# Changing a minibinder against a LytTR-type protein

Our target was an HTH LytTR-type domain-containing protein from Brevibacillus laterosporus. Its site brought together helices, strands and loops, with hydrophobic side chains lying beside polar and charged ones.

The target sequence: MKKMAEYMKITGIRADRKYDETDYRLLDLDDILYIGFIYQGKIKILTFHTIYGKYHPIATLEGFRVLLKDHGFRSLDSVNVVNMSKIKSVVESDADIRVYFEDGTYTTVSRAKSALLKNFPKKTIDLG

The starting binder, 64 residues long: MSPERVEEFLRVELRAAFPDEEDQEEVYQEILRKLRELGGEPTINAVVWIPRAVSEEAYRRRRQ

Co-folded model of the target and the binder:
């Protein structure tokens, strides 16, 4: 039986302009690369990183980890929830482990979670 | 999206918004009742309406 495409829409508010509260979008899960935080001064802001730019969700990181776990999203570090199907490469260095997406952005992987990436192409980089 | 994931999501959001478990359960049942009355799709409810409803109820209870 053909696997049905899951069209789940998530509300986000555009992060990249001067806005009012009506500038939001229903996002398909396939448009999301990862969920993580950006910083504006001392404020930590939860953000959808998408192919259309950045959006601010109206729920919590833990909420999205739970909501999306059957849709191929996994937490790779305490600060993210990653769409595993969107990972293009894994880069390991002495400083950290990173996953990169098609647009060149990245997020981090804790050492405890690195086993989740064993089926991905890996590069090891020495900064010395 | 299964109804179990939506309910789990709602409980996570309520734990974040309300420290008292008795309040969490009370608001949980209130939100579920309202969602049934609206008849909306479970996935739309989970990502559009539930976070807003939780925030509004938390705000309302703080002003009492």
């Amino acid at each position: 039986m053909k696997k049905m495409a899951e069209y789940m829409k998530i509300t986000g508010i555009r992060a990249d302009r001067k806005y009012d509260e009506t500038d939001y979008r229903l996002l398909d899960l396939d448009d999301i690369l990862y969920i993580g935080f950006i910083y504006q001064g001392k404020i930590k802001i939860l953000t959808f990183h998408t192919i259309y730019g950045k959006y601010h969700p109206i729920a919590t990181l833990e909420g999205f980890r739970v909501l999306l776990k059957d849709h191929g999203f996994r937490s790779l570090d305490s600060v993210n929830v990653v769409n595993m199907s969107k990972i293009k490469s894994v880069v390991e260095s002495d400083a950290d482990i990173r996953v990169y997406f098609e647009d060149g952005t990245y997020t981090t992987v804790s050492r405890a979670k690195s086993a989740l990436l064993k089926n991905f192409p890996k590069k090891t980089i020495d900064l010395g | 999206m299964s109804p179990e994931r939506v309910e789990e999501f709602l409980r996570v959001e309520l734990r974040a918004a309300f420290p008292d478990e008795e309040d969490q359960e009370e608001v949980y049942q209130e939100i579920l009742r309202k969602l049934r009355e609206l008849g909306g799709e479970p996935t739309i409810n989970a990502v559009v309406w539930i976070p807003r409803a939780v925030s509004e109820e938390a705000y309302r209870r703080r002003r009492q």

Every structure here was predicted and every statement about binding inferred from those predictions; nothing was measured.

At the outset, the binder's first helix lay along the target from Ala59 to Asp70, while its third helix met target Ile58 and Ala59. At each step, a script made a pair of changes to the best design so far, which we will call the parent.

## Step 1: F9I and T43M

Carrying F9I and T43M, the binder was predicted to be greatly impaired in binding. Its Phe9, in helix 1, had rested against target Ala59, Gly63 and Leu67, while its loop residue Thr43 had no steady partner. The variant could not be placed reliably. A glycine leaves room on a helix surface, and isoleucine may have covered that space less well than a flat ring. The parent stayed.

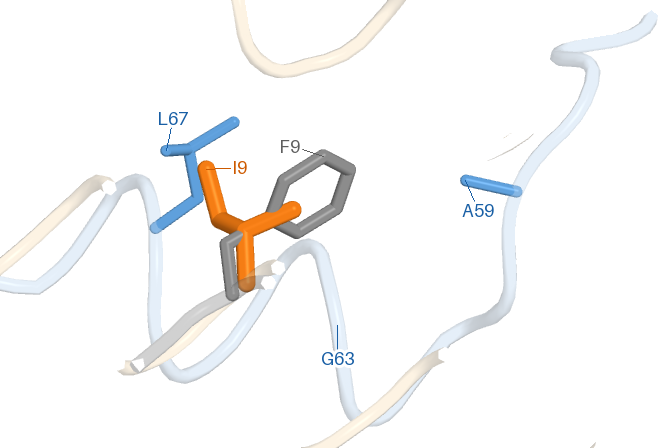
F9I laid onto the parent's pose, with the old side chain gray, the new one orange, and target Ala59, Gly63 and Leu67 blue. Here and below, any dashes link polar atoms that lie close in one sampled model; the text follows the consensus of the predictions, so the two can differ.

## Step 2: V12A and E13F

The V12A and E13F variant bound far less tightly in the prediction and was dropped. In binder helix 1, Val12 had touched target Glu62, Gly63 and Val66. Its neighbour Glu13 had lain against target Ala59 and Thr60, hydrogen bonding to the threonine's backbone and side chain. Alanine offers less surface and phenylalanine cannot make those bonds, so either could explain why no convincing complex emerged.

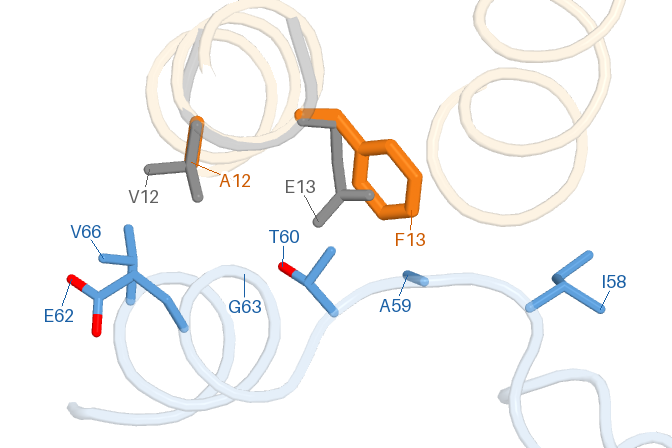
V12A and E13F on the parent's pose, with target Thr60, Glu62, Gly63 and Val66.

## Step 3: F9N and E13F

With F9N and E13F, the binder was expected to hold the target much less firmly. Helix 1 now offered a polar amide to the patch around target Leu67 and a nonpolar ring to the hydrogen-bonding groups of target Thr60. Both looked like mismatches, although the variant's position was too uncertain to check. The parent stood.

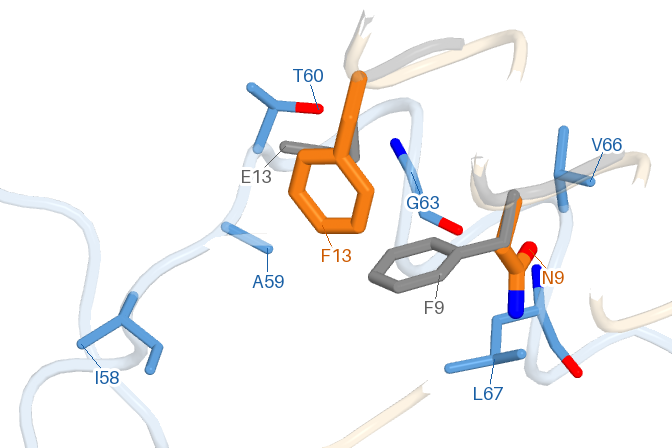
F9N and E13F overlaid on the parent's pose, beside target Thr60, Gly63 and Leu67.

## Step 4: N45K and P51N

Relative to the parent, N45K and P51N weakened the predicted association, and neither was kept. Both sat in binder helix 3, where Pro51 had touched target Ile58 and Ala59 and Asn45 had no lasting contact. With no dependable placement for the variant, we could not separate the added charge from the removed proline.

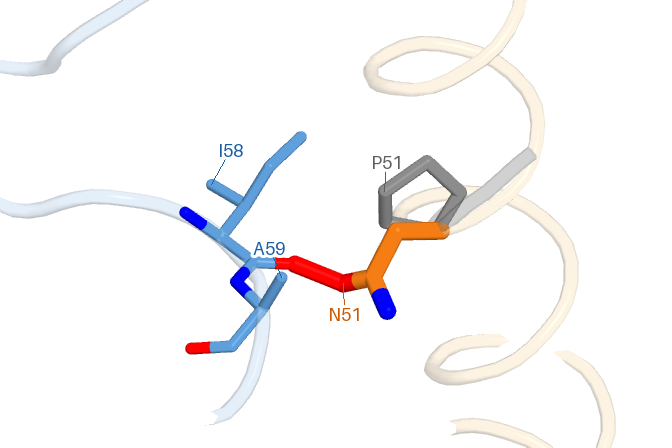
P51N beside target Ile58 and Ala59.

## Step 5: R5Q and V12A

The modelled interaction between the target and the R5Q and V12A variant suffered badly. Binder Arg5, in helix 1, had formed a salt bridge with target Asp70, despite lying against the like-charged Lys69. Glutamine removed the charge, and alanine again trimmed the side chain facing target Val66. Either loss may have left the binder without a clear seat. The parent remained.

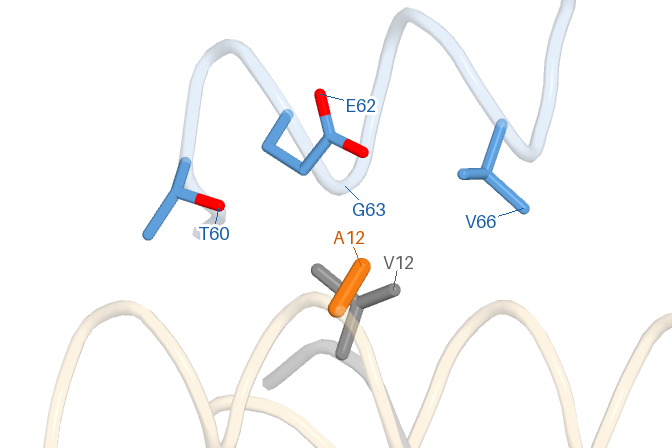
V12A with target Thr60, Glu62, Gly63 and Val66.

## Step 6: A16S and A17L

For the A16S and A17L variant, predicted binding improved, and it became the parent. The local contacts in helix 1 did not explain why: before and after, position 16 only grazed target Thr60 and position 17 had no steady partner.

The differences lay elsewhere. Binder Ile44 now met target His71, and binder Asn45 settled against target Ile10 and hydrogen bonded to the backbone of Thr11. Binder Val12 let go of target Gly63. Perhaps the pair adjusted how the helices sat and so engaged helix 3, but neither change could take the credit alone.

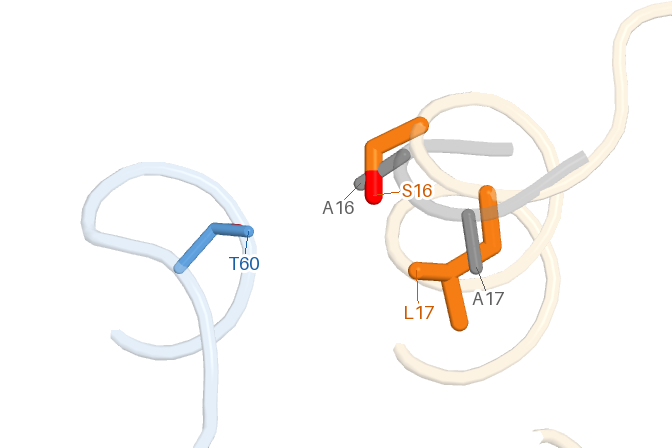
A16S and A17L with target Thr60.

## Step 7: R5K and I44V

Carrying R5K and I44V, the binder was severely impaired in computed binding beside its new parent, and was discarded. Binder Arg5 had touched target Val66 and paired with Asp70; binder Ile44, in helix 3, had nestled among target Ile10, Leu29 and His71. Both changes were conservative, yet no reliable complex remained. Lysine lacks arginine's broad charged head and valine is a carbon short, so exact shape may have mattered.

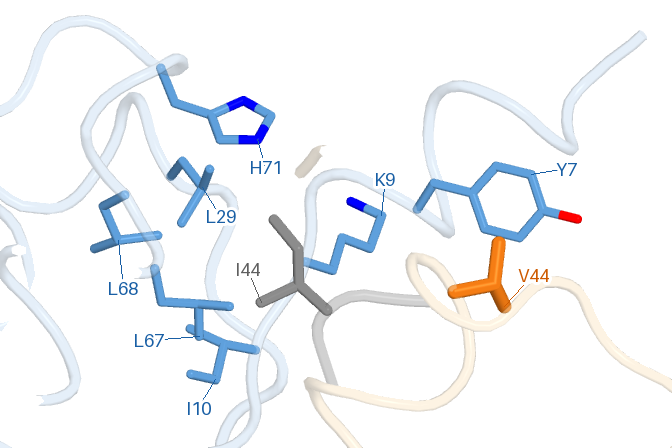
I44V on the parent's pose, among target Ile10, Leu29, Leu67 and His71.

## Step 8: M1Y and E41I

The M1Y and E41I variant was predicted to bind far less tightly. Both were binder loop positions. Met1 had touched target Leu67, and tyrosine reached target Met8 and Leu68 as well; isoleucine gave up Glu41's faint contact with target Tyr7.

The binder also shifted. Its Val12 gained target Gly63 and Val66, and its Val47 gained target Ile10, but the contacts that Ile44 and Asn45 had acquired in step 6 disappeared. The new packing apparently did not repay that loss, and the parent stayed.

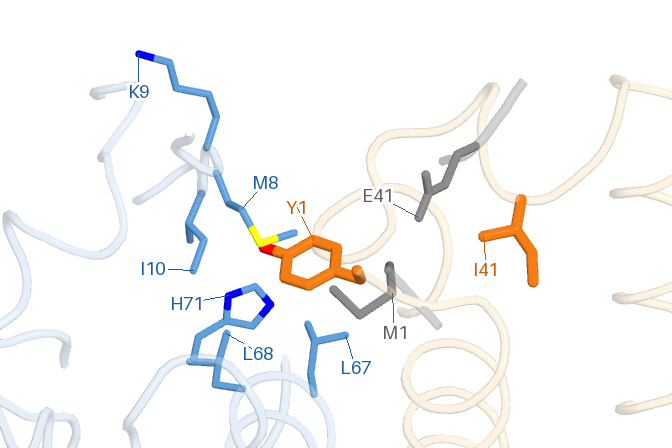
M1Y and E41I with target Met8, Leu67, Leu68 and His71.

## Step 9: F9T and R52Y

With F9T and R52Y, the modelled binder held the target much less firmly and was set aside. Threonine probably could not span the surface from target Ala59 to Leu67 as Phe9 had. In binder helix 3, a bulky ring replaced the flexible Arg52 that had leaned on target Ile58. The variant found no clear position, leaving tyrosine's share unknown.

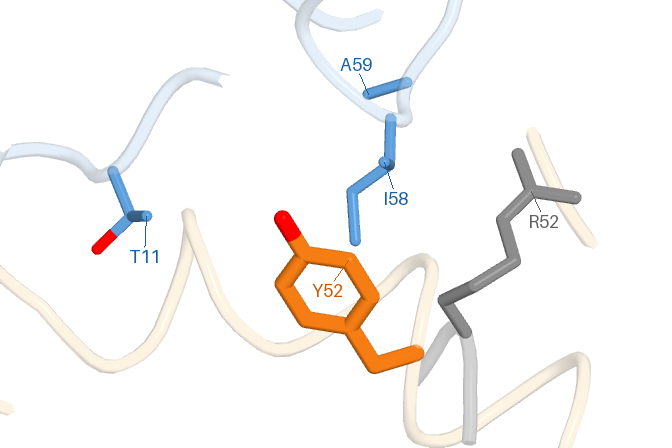
R52Y placed on the parent's pose, with target Thr11, Ile58 and Ala59.

## Step 10: E41G and T43I

E41G and T43I sharply weakened the computed association, so the parent remained. In the binder loop before helix 3, Glu41 had brushed target Tyr7 and Thr43 had rested on it. No trustworthy contacts replaced these. Glycine loosens a backbone, and a threonine just before a helix often caps it, so the damage may have been to the binder's own shape.

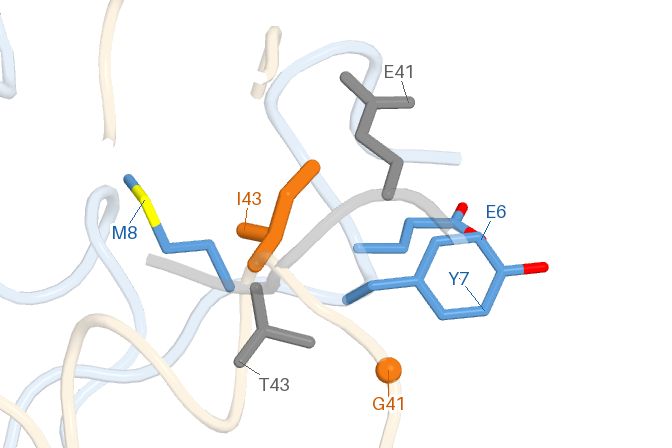
E41G and T43I near target Glu6, Tyr7 and Met8.

## Step 11: F9H and E13W

The target's predicted interaction with the F9H and E13W variant suffered heavily, and the pair was rejected. Histidine kept a ring for target Gly63 and Leu67, but a smaller, more polar one. Tryptophan could not accept hydrogen bonds from target Thr60 as glutamate had. Either might explain why the binder's placement became uncertain.

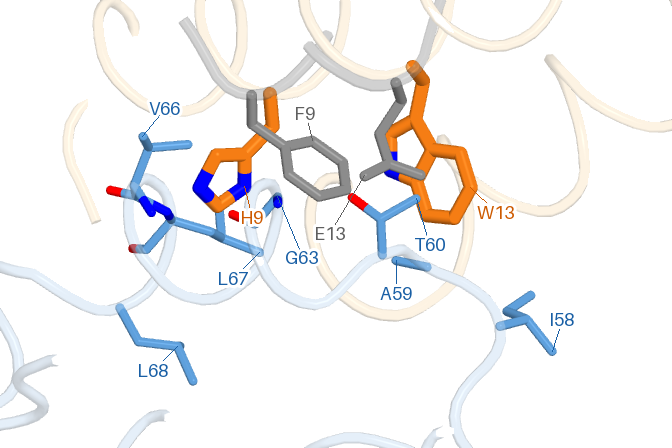
F9H and E13W on the parent's pose, with target Ala59, Thr60, Gly63 and Leu67.

## Step 12: M1E and F9G

For the M1E and F9G variant, expected binding deteriorated greatly. Binder Met1 and Phe9 had both leaned on target Leu67; now one was charged and the other had no side chain. That plausibly stripped the leucine of its hydrophobic cover, and no well-defined complex appeared. Neither change went forward.

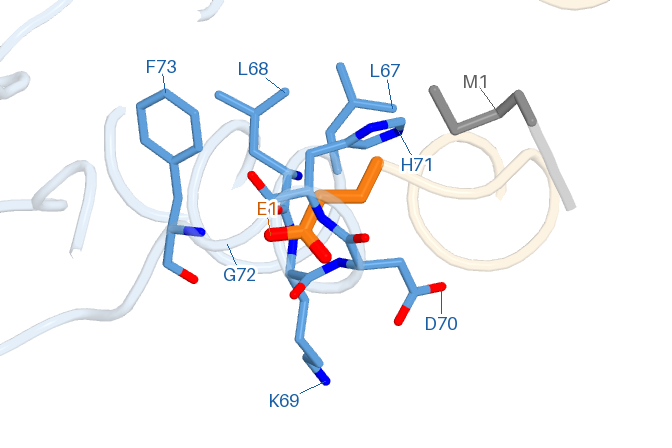
M1E laid onto the parent's pose, near target Leu67, Asp70 and His71.

## Step 13: M1Q and R52E

Carrying M1Q and R52E, the binder was strongly impaired in predicted binding, and the parent stood. Glutamine offered target Leu67 a more polar partner than methionine, while glutamate shortened the side chain beside target Ile58 and reversed its charge. Both may have suited those nonpolar surfaces poorly, though the new contacts could not be established.

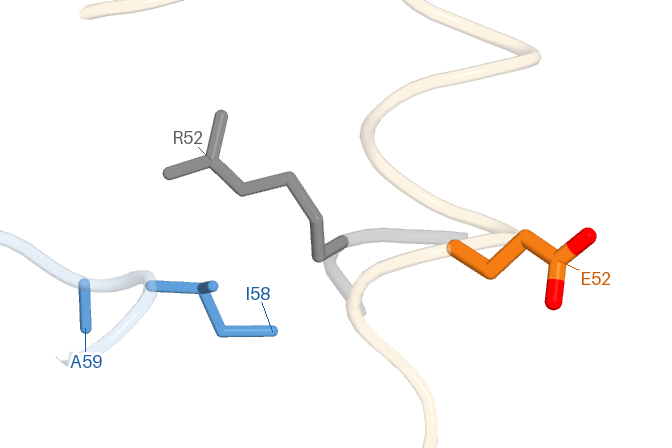
R52E on the parent's pose, beside target Ile58 and Ala59.

## Step 14: N45Y and V48A

The N45Y and V48A variant was computed to bind far less tightly and was dropped. In binder helix 3, Asn45 had touched target Ile10 and hydrogen bonded to Thr11's backbone and side chain, while binder Val48 had bridged target Ile10 and Ile58. Tyrosine probably could not mimic the compact amide, and alanine would leave a gap. No dependable arrangement emerged.

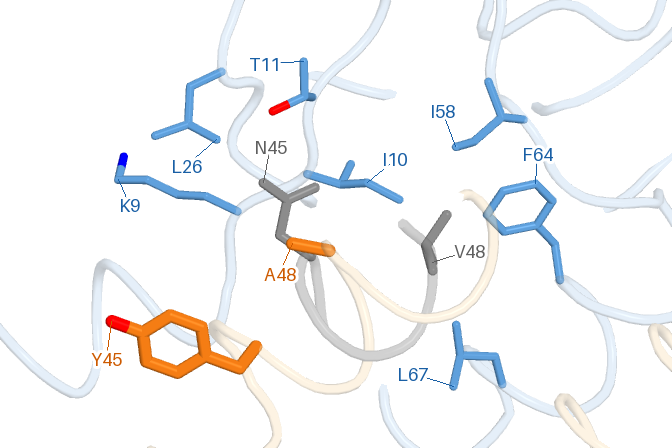
N45Y and V48A overlaid on the parent's pose, with target Ile10, Thr11, Leu26 and Ile58.

## Step 15: E8K and F9W

With E8K and F9W, the binder was predicted to hold the target much less firmly. Its Glu8, in helix 1, had lain on target Val66 and, in the starting design, paired with target Lys69. A lysine there might be repelled, and tryptophan might overfill Phe9's place over target Gly63. The variant lacked a clear seat, and the parent stayed.

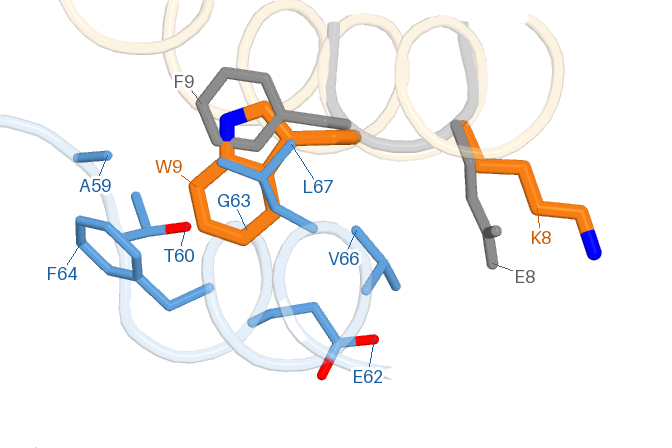
E8K and F9W on the parent's pose, with target Gly63, Val66 and Leu67.

## Step 16: I44G and N45K

Relative to the parent, I44G and N45K greatly weakened the modelled association, and neither was kept. Glycine removed the side chain lodged among target Ile10, Leu29 and His71, while lysine replaced the amide bonded to target Thr11. Helix 3 presumably lost both packing and polar fit, although the resulting complex was too uncertain to read.

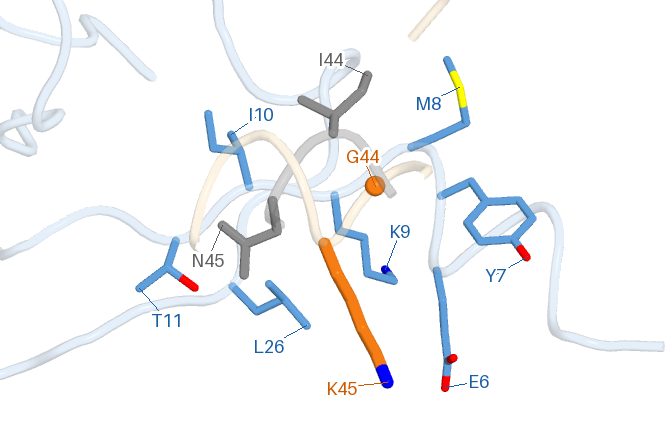
I44G and N45K placed on the parent's pose, near target Tyr7, Ile10, Thr11 and Leu26.

## Step 17: R5D and E13Y

The computed interaction of the R5D and E13Y variant with the target suffered severely. Aspartate put a negative charge where arginine had paired with target Asp70, and another aromatic ring replaced the carboxylate at target Thr60. Repulsion and lost hydrogen bonds were both plausible reasons why no reliable placement emerged. The parent remained.

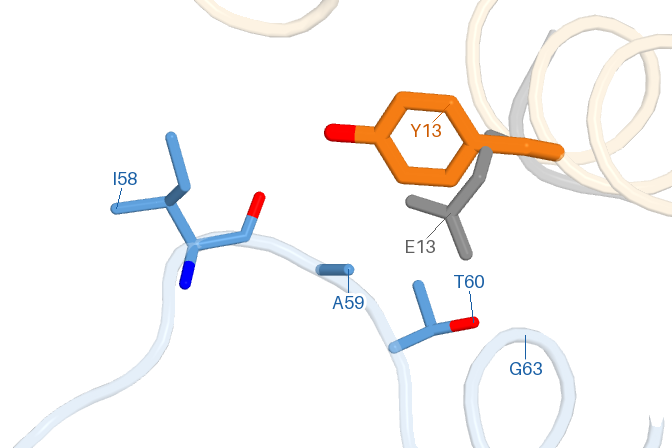
E13Y on the parent's pose, with target Ile58, Ala59, Thr60 and Gly63.

## Step 18: P51N and R52H

For the P51N and R52H variant, predicted binding improved, making it the new parent. In helix 3, Pro51 by now had no steady target contact, and asparagine made none either. Histidine kept arginine's packing against target Ile58, and elsewhere binder Ile44 gained target Leu67. A subtle settling of the helix may have helped, though neither change was tested alone. Recall that P51N belonged to a losing pair in step 4, with a different partner and a different parent.

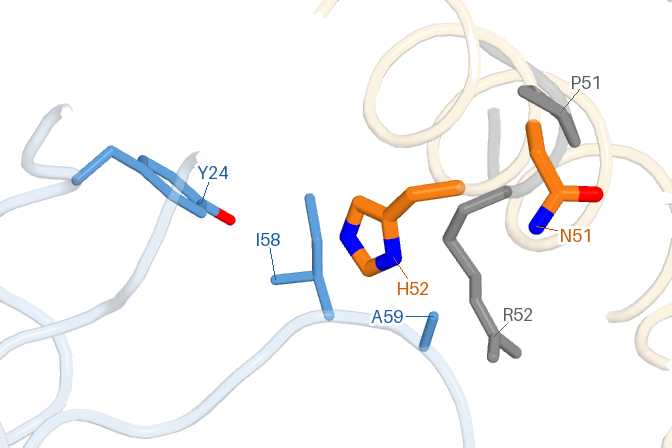
P51N and R52H with target Tyr24, Ile58 and Ala59.

## Step 19: E8R and F9Y

Carrying E8R and F9Y, the binder was greatly impaired in predicted binding, so the parent stayed. Arginine reversed the charge beside target Val66. Tyrosine added only a hydroxyl to Phe9, but the nonpolar patch of target Ala59, Gly63 and Leu67 may have offered it neither room nor a partner. Without a credible placement, the cause remained open.

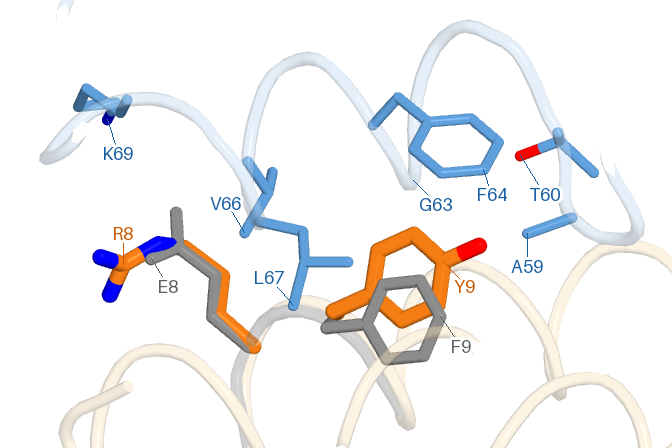
E8R and F9Y on the parent's pose, with target Gly63, Val66, Leu67 and Lys69.

## The final design: A16S, A17L, P51N and R52H

The best design came from step 18 and also carried the changes from step 6. Its predicted binding was far better than the starting design's, and its interface was modelled with confidence.

The final sequence: MSPERVEEFLRVELRSLFPDEEDQEEVYQEILRKLRELGGEPTINAVVWINHAVSEEAYRRRRQ

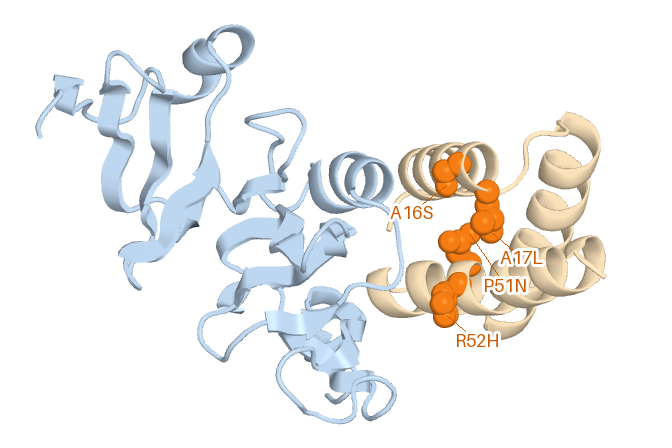
The whole final complex, with the target pale blue, the binder pale orange, and the side chains changed by A16S, A17L, P51N and R52H as orange spheres.

So what did this target want? Because changes came in pairs, each preference is an inference. On binder helix 1, the predictions favored phenylalanine at position 9, over target Ala59, Gly63 and Leu67; every pair that replaced it fared far worse, even with another aromatic. They also favored glutamate at 13 to hydrogen bond with target Thr60, arginine at 5 to pair with target Asp70, valine at 12 against target Glu62, and glutamate at 8 beside target Val66. Ahead of the helix, methionine at 1 suited target Leu67.

On helix 3, they favored isoleucine at 44, among target Ile10, Leu67, Leu68 and His71; a compact amide at 45, bonded to target Thr11; and valine at 48, across target Ile10 and Ile58. Binder His52 rested on target Ile58, and the binder's loop residue Thr43 on target Tyr7. Binder Trp49, never varied, covered target Thr11, Tyr24 and Ile58.

The predictions argued against shrinking the hydrophobic side chains, replacing the hydrogen-bonding ones with rings, or reversing the charges at binder positions 5, 8 and 52. They favored keeping that central set intact, with the gains coming from certain changes at its margins that coincided with fuller contact between helix 3 and the target.